Engineer: The target is a PadR N-terminal domain-containing transcription regulator from Actinomycetes: MSRSSSTALFRPAAAERRNRQGSPASLSVDSLRVKADALRGHLDALLLATLDGRELHGYAIIEALQLRSGGALDLPTGTVYPALRRLERAGYVRSEWTTVSGRQRRTYQLTSAGRKALSAERAAWREFTTAIEGVLGSGPWPAKA

The starting design is a 63-residue minibinder: SKEIKEAEIAINEDILGVLDKQYLSTKKLSASEDKEKILDELDKAIGETERKVHKLEKEIKNL

A model of the two together, with the target as the first chain:
Amino acid sequence: MSRSSSTALFRPAAAERRNRQGSPASLSVDSLRVKADALRGHLDALLLATLDGRELHGYAIIEALQLRSGGALDLPTGTVYPALRRLERAGYVRSEWTTVSGRQRRTYQLTSAGRKALSAERAAWREFTTAIEGVLGSGPWPAKA
Amino acid sequence: SKEIKEAEIAINEDILGVLDKQYLSTKKLSASEDKEKILDELDKAIGETERKVHKLEKEIKNL
């Protein structure tokens, strides 16, 4: 049974870029859009990774993304919670409500399906980046010539 | 009615995203009484917004 292990959350949705072809906006604006576009389609896997072995509430997830990326990830507001809800509906994440200091507080963690999905995404990413680095990297070409 | 509650959840989740970014930006400032007061207000707003989402989700589940 040749089962496609790609789930909906791991589609490499390389959207047709129409984001201002040739737009010469300021350096900082162009940099932000390019980073956001380059990360589109990876948000779900990144969220799973922030929860690997951890139970976090919402802003801690956002903080983890910023810290682990060295500040390179600056996701638009309104992207993280809808993705967490989508992942929870799909069974990869679960959340719990607790009361802390009189306030309701929602924390998130991976399910067993979420841990499997994260492992698969990491393997797929490693294969992809190895192939890309084999061509773009400065290492030697194969010596079979 | 379910559709209305789902839309309210989405709105409150957008609000949470804005509050979270403001919280993190404020957290980076130098220590001061003003910083701690702002963080406390943001934490309160975050908790209130999460409570709204929680209530809406329970209402959807109970139909």
């Amino acid at each position: 049974m040749s089962r496609s292990s790609s789930t909906a959350l791991f589609r490499p949705a390389a959207a047709e870029r129409r984001n201002r072809q040739g737009s010469p906006a300021s350096l900082s604006v162009d940099s932000l859009r390019v980073k956001a576009d380059a990360l589109r389609g990876h948000l779900d896997a990144l969220l799973l990774a922030t929860l690997d072995g951890r139970e976090l509430h919402g802003y801690a997830i956002i903080e983890a993304l910023q810290l682990r990326s060295g500040g390179a990830l600056d996701l638009p507001t309104g992207t993280v919670y809808p993705a967490l809800r989508r992942l929870e509906r799909a069974g990869y994440v679960r959340s719990e409500w607790t009361t802390v200091s009189g306030r309701q507080r929602r924390t998130y963690q991976l399910t067993s399906a979420g841990r499997k999905a994260l492992s698969a995404e990491r393997a797929a990413w490693r294969e992809f980046t190895t192939a890309i680095e084999g061509v773009l990297g400065s290492g030697p070409w194969p010596a079979k010539a | 009615s379910k559709e209305i509650k789902e839309a309210e959840i989405a709105i409150n989740e957008d609000i949470l995203g804005v509050l979270d970014k403001q919280y993190l930006s404020t957290k980076k400032l130098s220590a001061s009484e003003d910083k701690e007061k702002i963080l406390d207000e943001l934490d309160k707003a975050i908790g209130e917004t999460e409570r709204k989402v929680h209530k809406l989700e329970k209402e959807i589940k109970n139909l």

How does it sit?

Analyst: All structures and effects on binding here come from computed models of the complex, not from measurements. The binder's first helix lays Leu16, Asp20, Tyr23 and Leu24 across a patch formed by target Tyr59, Ile62 and Tyr81, while its Glu13 and Lys21 pair with target Arg85 and Asp74. The second helix meets target Trp97, Arg103 and Arg106, on strands. This design is our reference until another ranks higher.

Engineer: What does p.Asp14Arg + p.Leu16Met in the binder do?

Analyst: Predicted affinity is essentially unchanged, so the reference stays. Methionine rests against target Tyr81 as leucine does. Binder Asp14 only grazes target Gly78, and arginine finds no lasting partner.

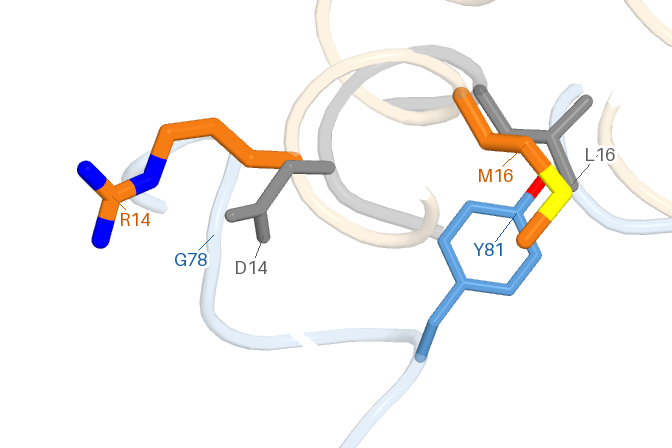
Mutations p.Asp14Arg + p.Leu16Met near target Gly78 and Tyr81, with old side chains gray, new ones orange and target residues blue. The close-ups each come from a single predicted structure, whose polar contacts are dashed; the text counts only contacts that most of the models share.

Engineer: And p.Asp40Glu + p.His54Tyr + p.Glu57Trp, on the second helix?

Analyst: That design ranks far lower. In the reference, binder Asp40 brushes target Arg103, His54 lies against target Trp97, and Glu57 forms a salt bridge with target Arg106. Tryptophan cannot keep that bridge, but the variant has no reliable placement, so the cause is uncertain.

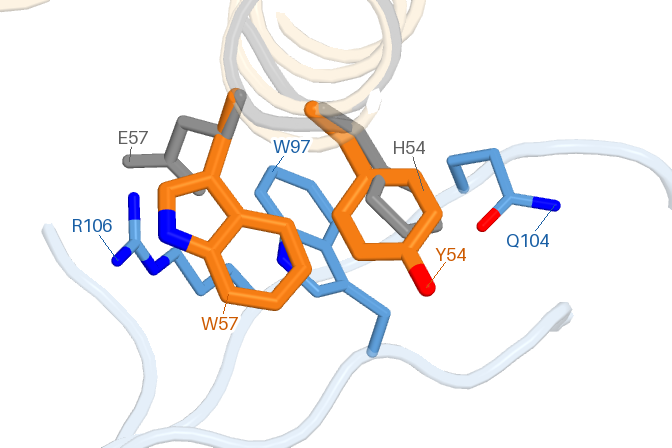
Mutations p.His54Tyr + p.Glu57Trp overlaid on the reference pose, with target Trp97, Gln104 and Arg106.

Engineer: What about p.Glu13Asp?

Analyst: Predicted affinity increases, making this the reference. Aspartate keeps the salt bridge to target Arg85 and the contact with Tyr81, and adds target Pro82. The shorter side chain may fit more snugly against this helix.

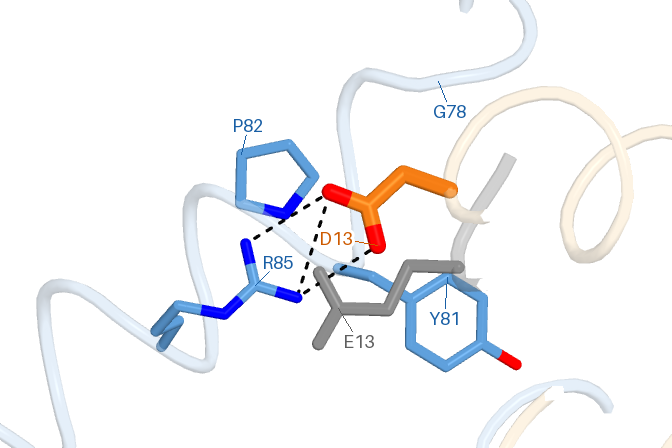
Mutation p.Glu13Asp beside target Tyr81, Pro82 and Arg85.

Engineer: How does p.Asp13Asn + p.Gly47Ile fare?

Analyst: It is predicted to destabilize the complex greatly, and no dependable pose emerges. Asparagine lacks the charge that pairs with target Arg85, while isoleucine adds bulk where glycine just reaches target Arg105. This design cannot separate their effects.

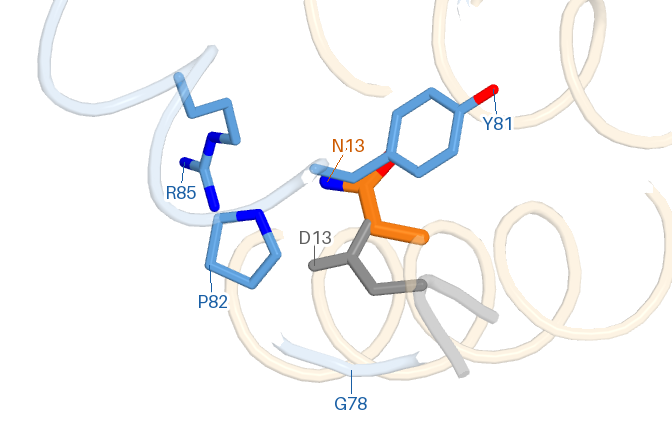
Mutation p.Asp13Asn with target Tyr81, Pro82 and Arg85.

Engineer: And p.Tyr23Met + p.Arg51His?

Analyst: It ranks lower. Methionine preserves the contact with target Tyr59, but histidine only skims target Trp97 and Gln104, whereas arginine lies against the tryptophan. Some first-helix contacts also disappear, including binder Val18 against target Thr77. Either mutation could be responsible.

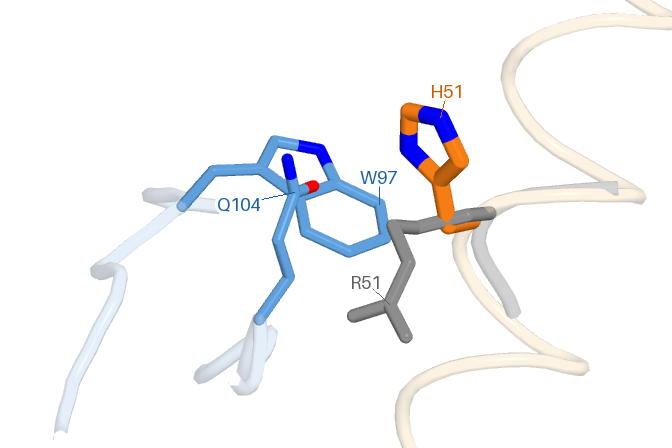
Mutation p.Arg51His near target Trp97 and Gln104.

Engineer: What happens with p.Ile9Glu + p.Asp14His + p.Glu57Ala?

Analyst: Predicted affinity decreases sharply. In the reference, binder Ile9 hardly meets target Arg85, Asp14 hydrogen-bonds to target Thr77, and Glu57 bridges target Arg85 and Arg106. Removing an acid between two arginines is plausibly costly, though the variant's placement is too uncertain to tell.

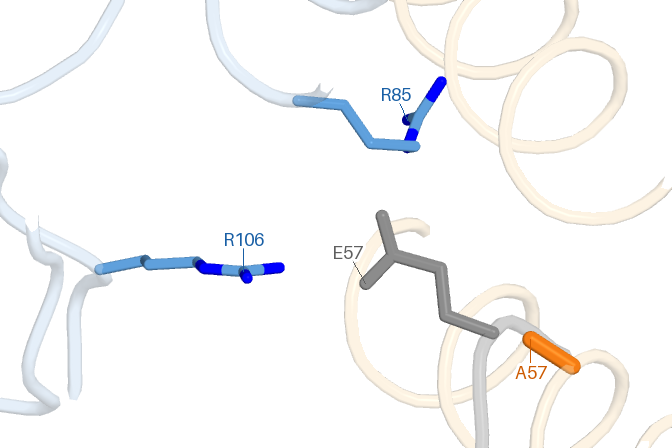
Mutation p.Glu57Ala overlaid on the reference pose, with target Arg85 and Arg106.

Engineer: How about p.Leu24Tyr + p.Lys44Tyr + p.His54Glu?

Analyst: This ranks far lower. Binder Glu54 gains a hydrogen bond to target Trp97, but position 24 loses target Ile62, keeping only Glu63, and position 44 lets go of target Arg103. Binder Lys21 also loses target Asp74. Together, the losses seem to outweigh the gain.

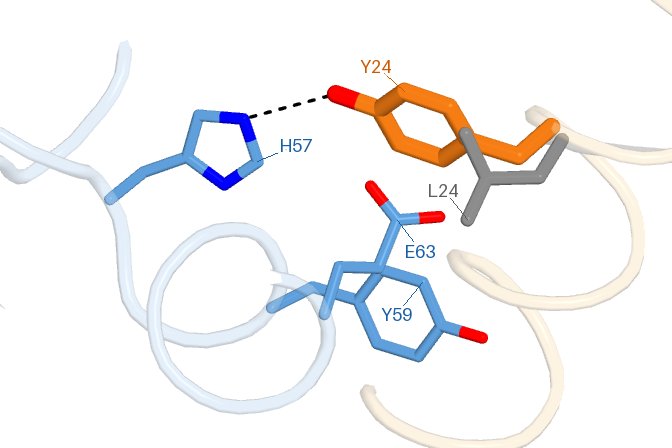
Mutation p.Leu24Tyr near target His57, Tyr59 and Glu63, with the old binder overlaid on the new pose.

Engineer: And p.Leu24Lys alone?

Analyst: It is predicted to destabilize the complex severely. Leucine sits against target Ile62 and Glu63, whereas with lysine the binder adopts another pose, where that residue grazes target Trp97. Lysine may be a poor substitute for leucine's nonpolar packing.

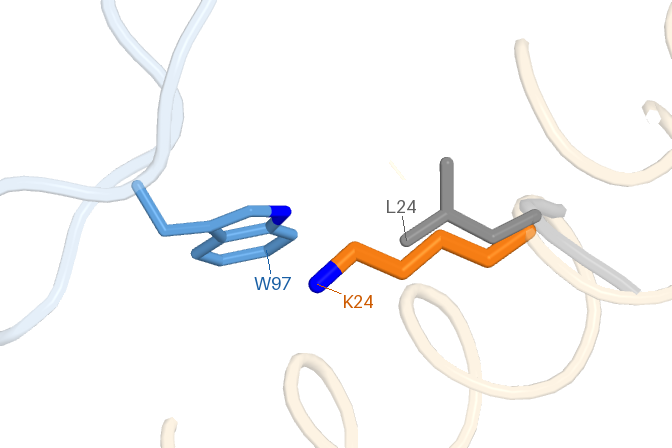
Mutation p.Leu24Lys near target Trp97, with the old binder overlaid on the new pose.

Engineer: What does p.Asp20Tyr + p.His54Met do?

Analyst: Predicted affinity decreases steeply. Local contacts don't explain it: tyrosine retains aspartate's partners, including the hydrogen bond to target Tyr81, and adds target Gly58, while methionine stays on target Trp97. Elsewhere, binder Val18 leaves target Thr77 and binder Lys21 loses its salt bridge, suggesting a shifted helix.

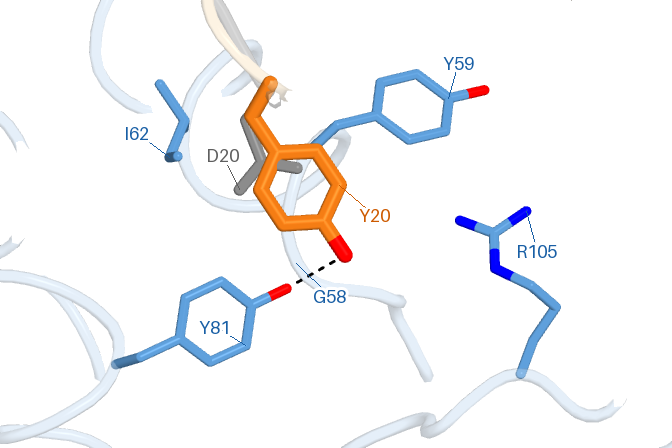
Mutation p.Asp20Tyr among target Gly58, Tyr59, Ile62 and Tyr81.

Engineer: And p.Asp20Ala + p.Leu24Lys + p.Lys58Glu?

Analyst: The design ranks far lower and cannot be placed reliably. Binder Lys58 has no steady partner to lose, but alanine cannot make Asp20's hydrogen bond to target Tyr81. Lysine at 24, damaging by itself, may be explanation enough.

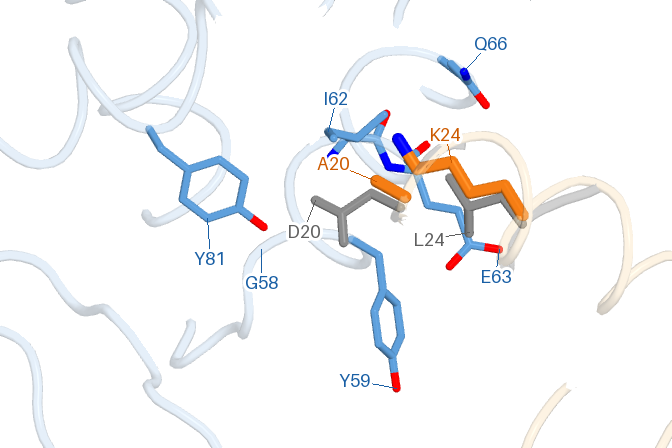
Mutations p.Asp20Ala + p.Leu24Lys overlaid on the reference pose, with target Tyr59, Ile62, Glu63 and Tyr81.

Engineer: What about p.Asp13Glu + p.Gly17Lys + p.Asp20Ala?

Analyst: Predicted affinity decreases. Glutamate keeps aspartate's partners and lysine reaches target Gly78, but alanine holds only target Tyr59, giving up Ile62 and Tyr81. That loss may matter, as may the return to glutamate, which alone ranks below aspartate.

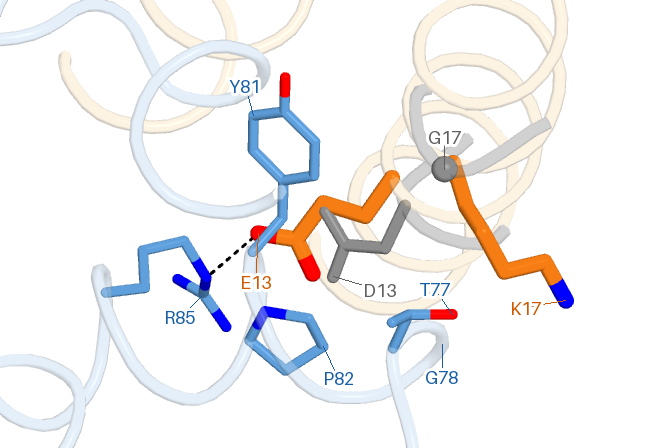
Mutations p.Asp13Glu + p.Gly17Lys beside target Thr77, Gly78, Tyr81 and Arg85.

Engineer: How does p.Asp20Leu + p.Leu24Val + p.Lys44Asp compare?

Analyst: It is predicted to destabilize the complex. Leucine keeps position 20's packing but cannot hydrogen-bond to target Tyr81, and the smaller valine retains target Ile62 without Glu63. A salt bridge from binder Asp44 to target Arg103 and new hydrogen bonds elsewhere apparently fail to compensate.

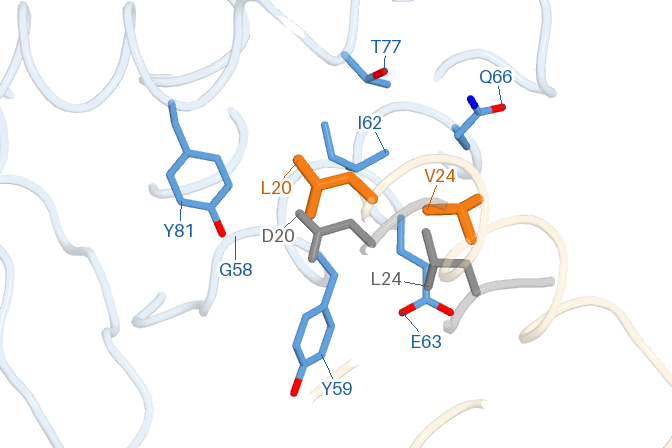
Mutations p.Asp20Leu + p.Leu24Val with target Tyr59, Ile62, Glu63 and Tyr81.

Engineer: And p.Asp14Gln + p.Lys21Gln + p.Gly47Ile?

Analyst: This ranks higher and becomes the reference. Binder Ile47 lies against target Arg103 and Arg105, whose long side chains offer nonpolar surface that glycine hardly reaches, and binder Tyr23 gains a hydrogen bond to target Tyr59. The glutamines surrender hydrogen bonds to target Thr77 and Leu75 and the bridge to target Asp74. Added packing may outweigh that, but isoleucine also appears with p.Asp13Asn in a far lower design, so it cannot take sole credit.

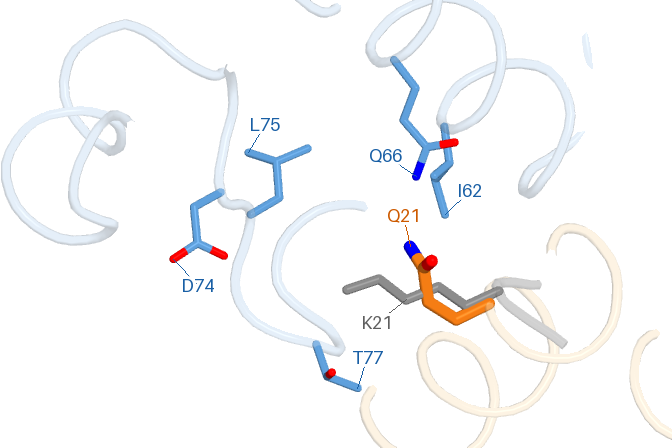
Mutation p.Lys21Gln near target Asp74, Leu75 and Thr77.

Engineer: What does p.Asp20Ala + p.Tyr23Arg do?

Analyst: Predicted affinity decreases. Both new residues touch target Tyr59, but arginine lacks tyrosine's hydrogen bond to it, and alanine again loses target Ile62 and Tyr81. Binder Leu24 also slips off target Tyr59 and Ile62, so the whole patch appears looser.

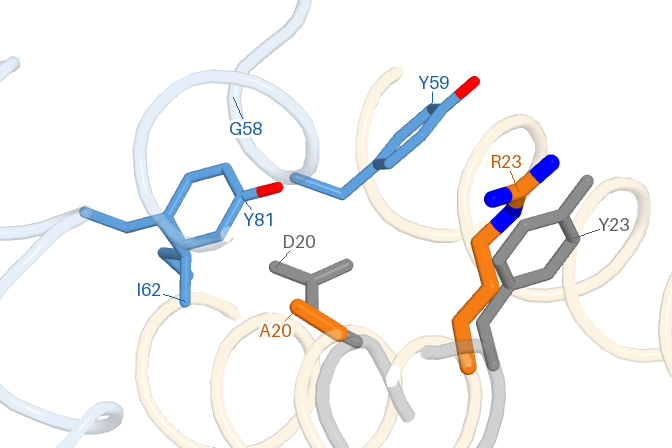
Mutations p.Asp20Ala + p.Tyr23Arg beside target Tyr59, Ile62 and Tyr81.

Engineer: How about p.Asp13Tyr + p.Leu24Arg?

Analyst: The pair is predicted to stabilize the complex and is carried forward. Binder Tyr13 lies against target Tyr81 and Pro82, a surface suited to a ring, and makes a backbone hydrogen bond with target Thr77. Binder Glu6 takes over the bridge to target Arg85. Arginine trades leucine's packing for a salt bridge with target Asp74, perhaps available because binder Lys21 is gone. Binder Asp20 loses target Ile62 and Tyr81, so the interface rearranges, and neither mutation's share is clear.

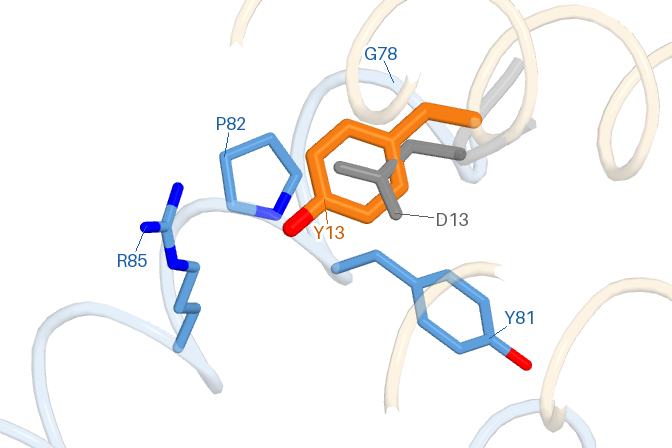
Mutation p.Asp13Tyr with target Tyr81, Pro82 and Arg85.

Engineer: And p.Lys44Tyr?

Analyst: It ranks lower. Lysine rests against target Arg103 despite their like charges, while tyrosine scarcely reaches it. The packing seems worth more than relief from repulsion.

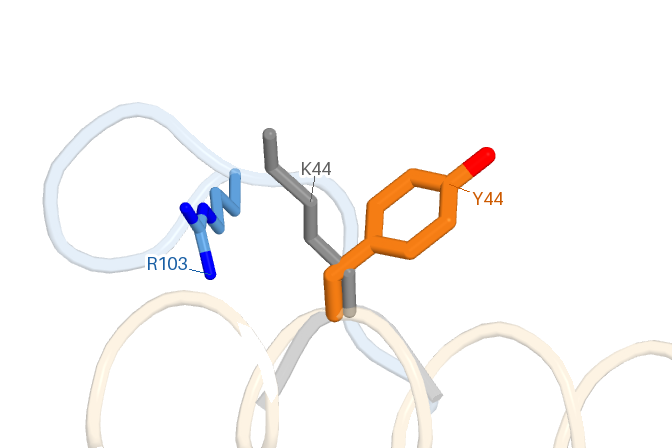
Mutation p.Lys44Tyr beside target Arg103.

Engineer: Which design is best overall?

Analyst: The one carrying p.Glu13Tyr + p.Asp14Gln + p.Lys21Gln + p.Leu24Arg + p.Gly47Ile relative to the start. It ranks far higher than that design, with a confidently predicted interface: SKEIKEAEIAINYQILGVLDQQYRSTKKLSASEDKEKILDELDKAIIETERKVHKLEKEIKNL

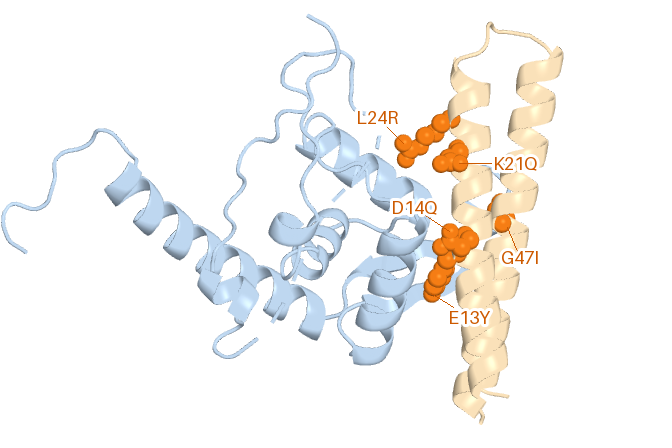
The final complex, with the target pale blue, the binder pale orange and side chains that differ from the start as orange spheres.

Engineer: What does this target want from a binder?

Analyst: On the first helix, the predictions favor covering target Tyr59, Thr77, Tyr81 and Pro82 with Tyr13, a nonpolar residue at 16 and Asp20, flanked by Glu6 and Arg24 pairing with target Arg85 and Asp74. Binder Tyr13 and Arg24 are supported only as a pair. If position 13 is acidic, aspartate is preferred.

On the second helix, they favor acids at 40, 43 and 57 facing target Arg103, Arg105 and Arg106, aliphatic packing from binder Lys44 and Ile47, and binder Arg51 and His54 against target Trp97.

The clearest things to avoid are lysine at 24 and tyrosine at 44, each of which decreases predicted affinity alone. Every design replacing binder Asp20, Tyr23, Arg51, His54 or Glu57 also ranks lower, though always with other mutations present, so the predictions favor keeping those more tentatively.